Target sequence: MSKILPIGSIVYLNKGNQKLMILNRGVTIHQNKQDVLFDYSAAIYPMGLNPDQLFYFNHEDVDRIVFKGYSDEEEDRFVELYLQWLEENKEKVVKGRTK

Starting nanobody sequence: QVQLVESGGGLVQAGDSLRLSCAASGRTSSLAAMAWFRQAPGKEREFVAAITWLLRNTYYADSVRGRFTISKDNAKNTVNLRMNSLKSEDTAIYYCAASPFDNAASAELLESSAYWGQGTQVTVSS

The two are predicted to dock like this:
């Protein structure tokens, strides 16, 4: 069973009381002159996408899953590709950290 | 599987403009970023520009910043590269790339995860 949550999942983070809805997986951002990877980008639920208020976090930052998003064979394939890509490129990937 | 088809290459003179297009088809629902790379004869493939699907963030190699513009057509799954003020150094085969991950901030990571087109030749004569 994959640990990576589908888009549309709603979660709370270990250090937060705001519901977040997952939008993307495998997101790279430029941070302090360094490219870092996060497992997730998310928007504030129920506001939705606001480019100025996106959250980036990793699976280990998730405290509680309020709702697990829709999943089918396409989601299974995406997760397989993501985990395989991470393993193949682990020497190059710098995982980001939430505060 | 994803198929990428580039178009718009050709022979132009230095100072001219050219527009490349890349159309994605197949299992495109999982794509999160698209980019252009190029390879001149005898050189390694190099990053040119990238755009993310969700936020439309754009990234450019220093050698093309200010001259090239990447954009996403309002029609989904098509990306364009507008190339202005072309130089002989821009002569290369231009490849479209698409990644299932929103990783365009890192050209290296995008390259490692990408599906590739077959390329289109751009030749800039002096």

The target is a DUF4176 domain-containing protein from Lactobacillales. All structures and outcomes here are computed predictions, not measurements. Residues are numbered sequentially along each chain, without an antibody numbering scheme.

The site combines a strand, around target Gly26 to Ile29, with a helical surface bearing target Phe78, Leu81, Tyr82 and Trp85. The nanobody's CDR3 spans both, with its Phe101 against those four helical residues and its Asp102 making a backbone hydrogen bond to target Thr28. CDR2 reaches a loop containing target Leu49 and Pro51.

Each variant is compared with the reference, the best design so far, beginning with the starting nanobody.

## Aspartate at 54

Binder Leu54, in CDR2, rests against target Leu49. Is Leu54→Asp positive, negative or null for affinity?

Result: Most likely strongly negative. The prediction no longer settles on a reliable binding pose, so there are no new contacts to read. A charged carboxylate is probably a poor replacement for leucine beside a hydrophobic neighbor.

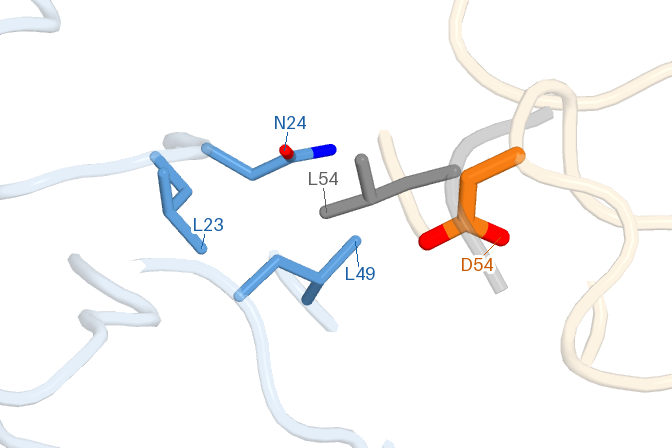
Leu54→Asp laid onto the earlier design's pose near target Leu23, Asn24 and Leu49, with the old side chain gray, the new one orange and target residues blue. In every panel, a dashed line is a polar contact in that particular model; a bond that most other predictions lack is treated as absent in the text.

## Leucine at 103

Binder Asn103, in CDR3, only grazes target Gly26, Thr28 and Trp85. Does Asn103→Leu improve binding?

Result: Yes, a predicted improvement. The leucine nestles against target Thr28 and Trp85, and its backbone hydrogen-bonds to Thr28. Binder Ser106 also reaches that threonine. A nonpolar side chain likely fills the space between strand and tryptophan better than an amide does. This variant becomes the reference.

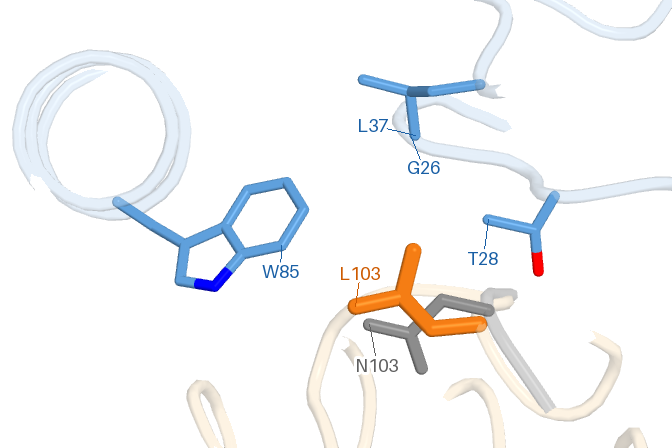
Asn103→Leu with target Gly26, Thr28, Leu37 and Trp85.

## Isoleucine at 109, asparagine at 112

In CDR3, binder Leu109 contacts target Trp85 and Val93, while binder Ser112 hydrogen-bonds to target Trp85 and Asn89. Would Leu109→Ile/Ser112→Asn hurt how the nanobody sticks?

Result: Yes, it is predicted to hurt badly, and no dependable pose emerges. Isoleucine branches closer to the backbone than leucine, and asparagine is longer than serine. Either could spoil the fit around target Trp85, but the pair cannot tell us which.

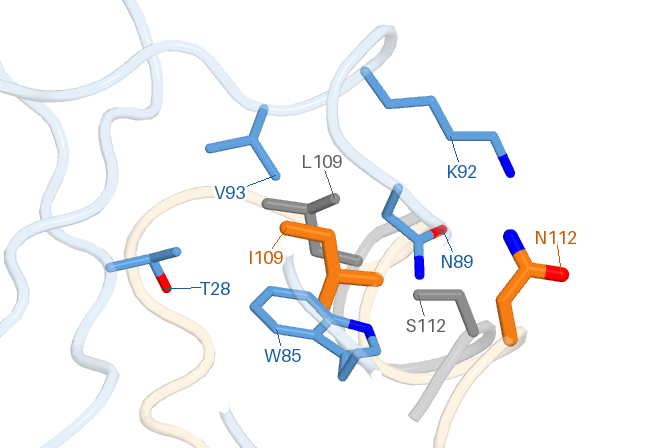
Leu109→Ile/Ser112→Asn laid onto the earlier design's pose, with target Thr28, Trp85, Asn89, Lys92 and Val93.

## Phenylalanine at 29, serine at 57

Binder Ser29, in CDR1, brushes target Glu74, and binder Asn57, in CDR2, has no consistent partner. How does Ser29→Phe/Asn57→Ser rate for affinity?

Result: Positive, most likely. The phenylalanine lightly touches target Glu74 and Arg77, the new serine stays clear of the target, and binder Asp102 gains a hydrogen bond to target Asn24. These small changes do not clearly explain the gain, and neither edit can claim it alone. Both join the reference.

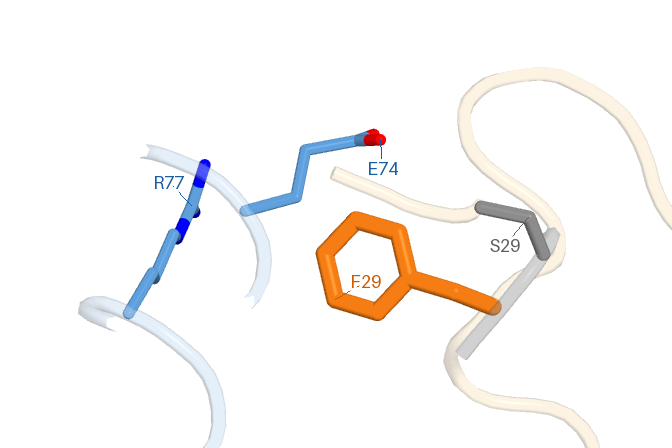
Ser29→Phe with target Glu74 and Arg77.

## Methionine at 109

Binder Leu109 lies against target Trp85 and Val93. Is Leu109→Met an improvement?

Result: No, predicted binding is about the same. Methionine keeps both partners and extends to target Thr28. A flexible hydrophobic chain seems able to do leucine's job here, but the extra reach brings no evident benefit. The reference keeps leucine.

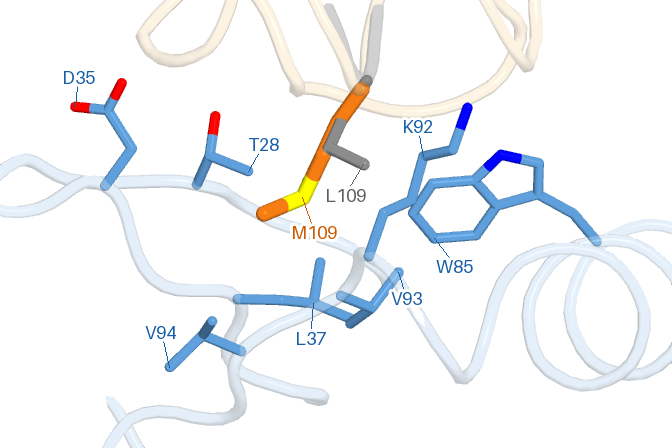
Leu109→Met with target Thr28, Asp35, Leu37, Trp85, Lys92, Val93 and Val94.

## Phenylalanine at 27, tryptophan at 54

Binder Arg27, in CDR1, makes no lasting contact, and binder Leu54 now sits against target Leu23. Would Arg27→Phe/Leu54→Trp weaken binding?

Result: Yes, the predicted loss is large. The phenylalanine finds no partner. The tryptophan touches target Leu23, Asn24, Ser41 and Leu54 and hydrogen-bonds to target Tyr56. Binder Leu109 gains target Lys92, while binder Leu55 loses target Pro51. The bulky ring may displace its neighbor, though the CDR1 edit could also be responsible. More contacts need not mean a better design.

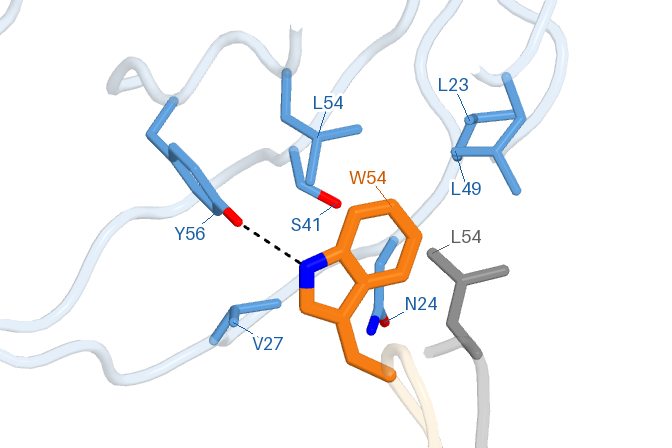
Leu54→Trp with target Leu23, Asn24, Val27, Ser41, Leu49, Leu54 and Tyr56.

## Isoleucine at 54

The reference still has binder Leu54 against target Leu23. Is Leu54→Ile positive, negative or null?

Result: Negative for affinity, most likely. Isoleucine holds no stable contact with the target. Binder Asp102 loses its hydrogen bond to target Asn24, although binder Leu109 picks up target Lys92. The two isomers are similarly hydrophobic, which suggests that shape matters: leucine carries its branch farther out, where it can meet the target.

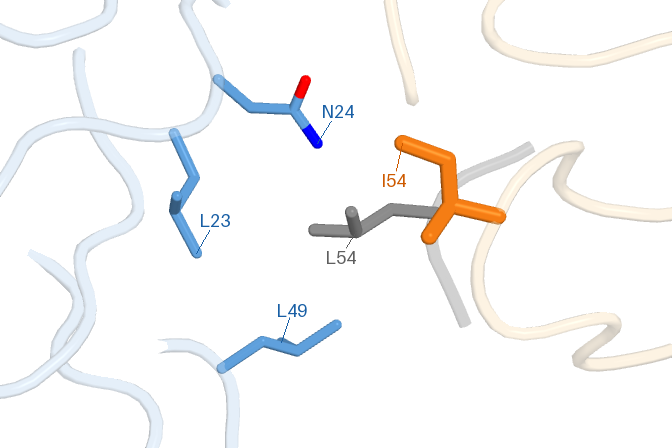
Leu54→Ile with target Leu23, Asn24 and Leu49.

## Threonine at 105

Binder Ala105, in CDR3, touches target Thr28 and Ile29, with a backbone hydrogen bond to the threonine. Does Ala105→Thr make a better binder?

Result: Yes, the prediction improves. The new threonine stays against both residues and hydrogen-bonds to target Thr28 and Asp35, while binder Ser106 lets go of Thr28. Threonine offers a methyl group for packing and a hydroxyl for polar partners, which probably suits this mixed surface. The edit is carried into the reference.

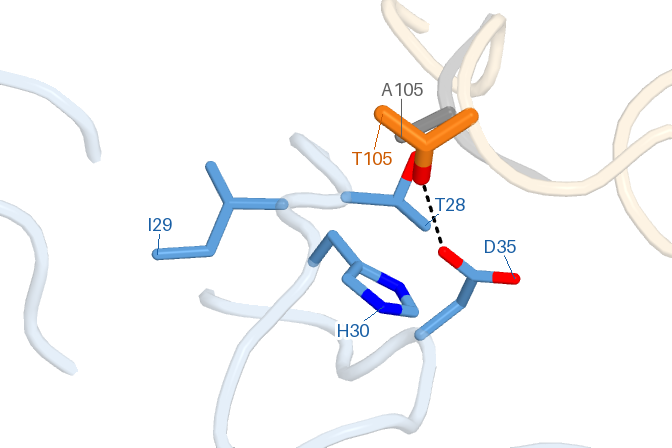
Ala105→Thr with target Thr28, Ile29, His30 and Asp35.

## Tyrosine at 101

Binder Phe101 sits among target Phe78, Leu81, Tyr82 and Trp85. Would Phe101→Tyr hurt?

Result: Yes, predicted binding suffers severely, and the nanobody cannot be placed with confidence. Tyrosine adds only a hydroxyl, but in a snug hydrophobic pocket that group may lack both room and a partner to replace the water it sheds.

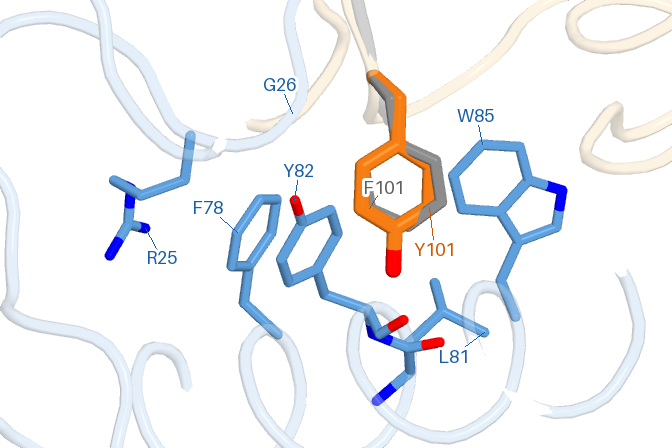
Phe101→Tyr laid onto the earlier design's pose, with target Arg25, Gly26, Phe78, Leu81, Tyr82 and Trp85.

## Histidine at 55, isoleucine at 103

Binder Leu55, in CDR2, contacts target Pro51 and Leu54, and binder Leu103 contacts target Thr28 and Trp85. How does Leu55→His/Leu103→Ile rate?

Result: Strongly negative for predicted affinity. Histidine keeps target Leu54 but loses Pro51. Isoleucine retains both of leucine's partners and has a backbone hydrogen bond to target Thr28. Binder Glu108 gains a salt bridge to target Lys92, while binder Phe29 loses a contact the reference makes with target Phe78. A polar ring may suit the hydrophobic loop poorly, but the two edits cannot be separated.

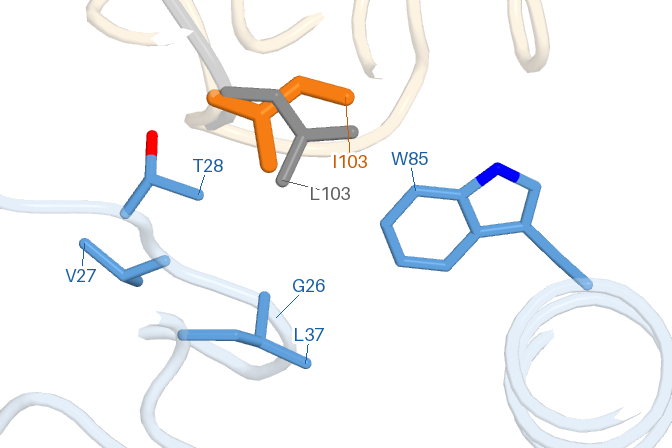
Leu103→Ile with target Gly26, Val27, Thr28, Leu37 and Trp85.

## Serine at 27, tyrosine at 101

Binder Arg27 now skims target Glu74 and Arg77, and binder Phe101 occupies its pocket on the helical surface. Does Arg27→Ser/Phe101→Tyr improve binding?

Result: No, it is a large predicted regression, with no trustworthy pose. The tyrosine did the same alone, so it is probably sufficient to explain this. The serine does not rescue it, and its own effect remains unknown.

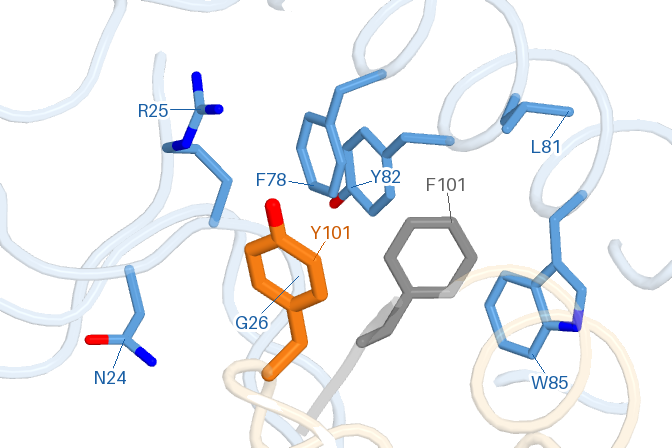
Phe101→Tyr with target Asn24, Arg25, Gly26, Phe78, Leu81, Tyr82 and Trp85.

## Isoleucine at 54, with Thr105

Binder Leu54 still contacts target Leu23 in the reference that carries Thr105. Would Leu54→Ile hurt in this background?

Result: Yes, it is again predicted to hurt. Isoleucine gives up target Leu23 and makes only glancing contact with target Asn24 and Leu49. The same result in both backgrounds supports the idea that this spot prefers leucine's shape.

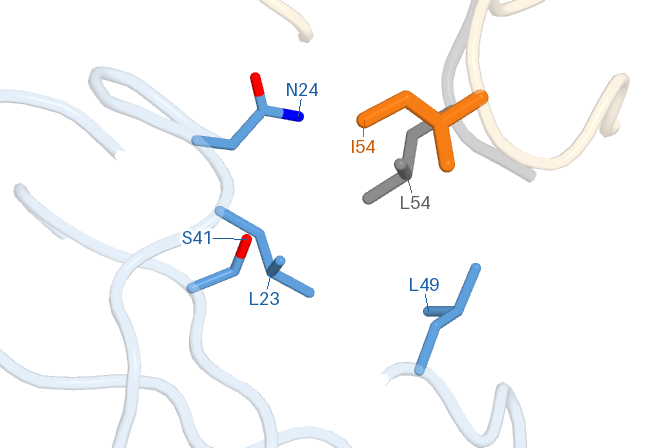
Leu54→Ile with target Leu23, Asn24, Ser41 and Leu49.

## Leucine at 104

Binder Ala104, in CDR3, is just within reach of target Thr28. Is Ala104→Leu positive, negative or null?

Result: Most likely strongly negative for affinity. Despite its size, leucine touches target Thr28 only lightly too. Binder Thr105 gains a backbone hydrogen bond to that residue, and binder Glu108 loses target Lys92. The contacts do not explain so large a drop. Perhaps the bulk disturbs the loop's own conformation.

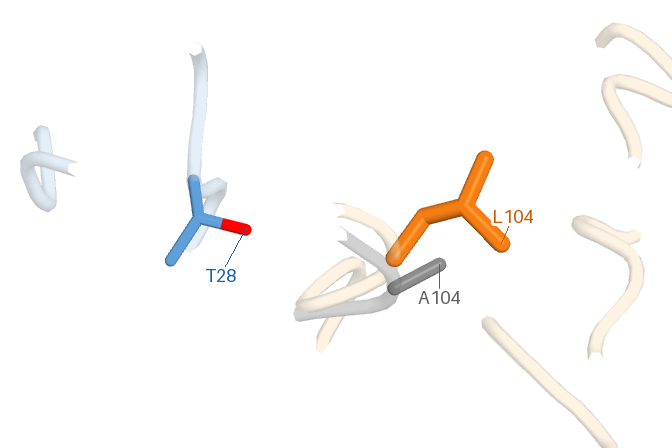
Ala104→Leu with target Thr28.

## Histidine at 106

Binder Ser106, in CDR3, lies against target Asp35. Is Ser106→His an improvement?

Result: No, it is a predicted regression. Histidine keeps target Asp35 and adds Thr28, and binder Glu108 forms a salt bridge with target Lys92. However, binder Thr105 loses its packing against target Thr28, so the ring may be crowding out a useful neighbor.

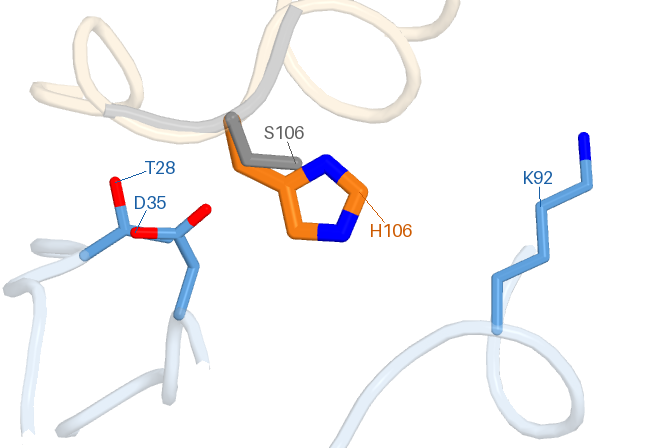
Ser106→His with target Thr28, Asp35 and Lys92.

## Glutamate at 112, threonine at 115

Binder Ser112 hydrogen-bonds to target Trp85 and Asn89, and binder Tyr115, at the end of CDR3, brushes target Leu81. Would Ser112→Glu/Tyr115→Thr weaken the interaction?

Result: Yes, binding is expected to weaken. Glutamate trades serine's hydrogen bonds for a salt bridge with target Lys92, the threonine has no regular contact, and binder Phe29 loses target Phe78. The salt bridge may be a poor exchange for those hydrogen bonds, though removing the tyrosine could matter too.

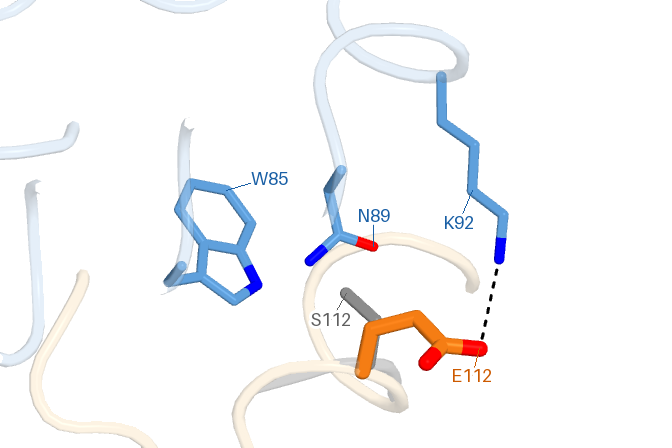
Ser112→Glu with target Trp85, Asn89 and Lys92.

## Serine at 54, phenylalanine at 55

Binder Leu54 meets target Leu23, while binder Leu55 meets target Pro51 and Leu54. How does Leu54→Ser/Leu55→Phe rate for affinity?

Result: Strongly negative, most likely. Serine only grazes target Asn24. Phenylalanine keeps the old partners and adds target Leu49, while binder Phe29 loses target Phe78. Losing the leucine at 54 is a plausible cause, given the other variants there, but the phenylalanine was not tested alone.

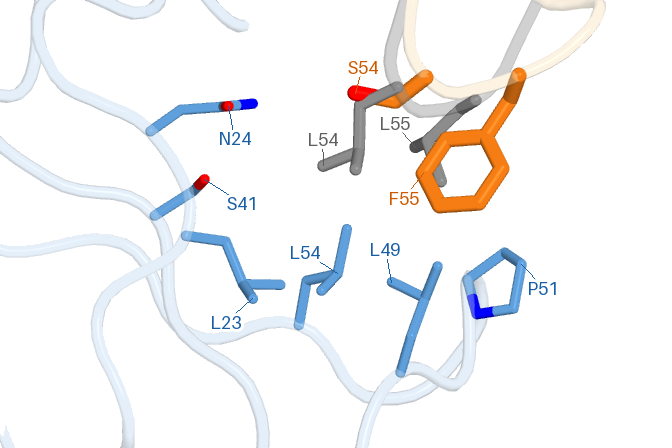
Leu54→Ser/Leu55→Phe with target Leu23, Asn24, Ser41, Leu49, Pro51 and Leu54.

## Proline at 106

Binder Ser106 contacts target Asp35, right beside binder Thr105. Does Ser106→Pro improve binding?

Result: No, the predicted regression is large. Proline still touches target Asp35, but binder Thr105 loses its packing and side-chain hydrogen bond with target Thr28, gaining a backbone hydrogen bond instead. Binder Leu54 also shifts from target Leu23 to target Asn24 and Leu54. Proline's rigid ring may reshape the loop and, like histidine, unsettle the neighboring threonine.

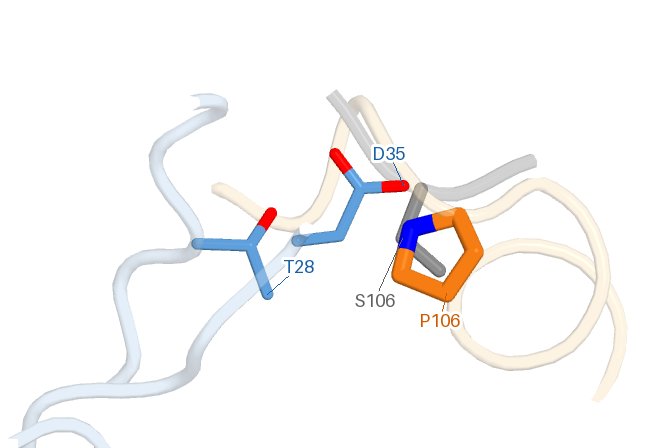
Ser106→Pro with target Thr28 and Asp35.

## What this target wants

The best design carries Ser29→Phe/Asn57→Ser/Asn103→Leu/Ala105→Thr. Its predicted binding is far better than the starting nanobody's, and its interface is modelled with confidence.

Final sequence: QVQLVESGGGLVQAGDSLRLSCAASGRTFSLAAMAWFRQAPGKEREFVAAITWLLRSTYYADSVRGRFTISKDNAKNTVNLRMNSLKSEDTAIYYCAASPFDLATSAELLESSAYWGQGTQVTVSS

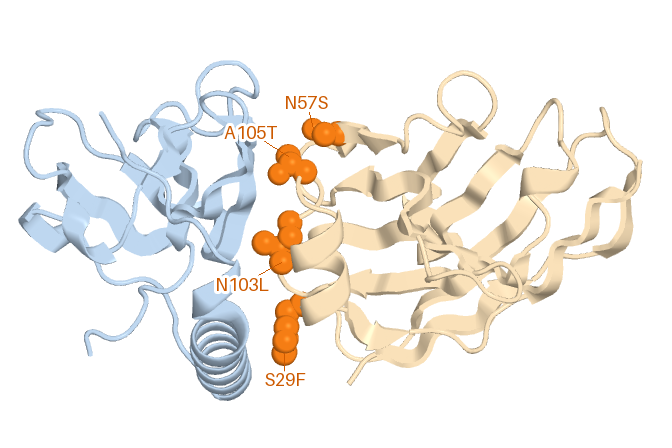
The final complex, with the target pale blue, the binder pale orange and side chains that differ from the start shown as orange spheres.

The predictions favor a CDR3 that grips both strand and helix. Binder Phe101 fills the hydrophobic pocket, and Leu103 bridges target Thr28 and Trp85. Along the strand, binder Asp102 pairs its backbone with target Gly26 and Thr28, while binder Thr105 supplies a small polar side chain for target Thr28 and Asp35. Beside target Trp85, binder position 109 accepts leucine or methionine, and serine at 112 provides hydrogen bonds, though it was never changed alone.

Outside CDR3, the predictions favor leucine at binder position 54, against target Leu23. The best design also keeps Leu55 on the target's loop and rests Phe29 against target Phe78 and Leu81, although neither position was tested in isolation.

The predictions argue against a hydroxyl on the ring at binder position 101, charge or early branching at 54, bulk at 104, and histidine or proline at 106. Added contacts and salt bridges to target Lys92 are unreliable guides: on this surface, a side chain that fits without disturbing its neighbors appears to count for more.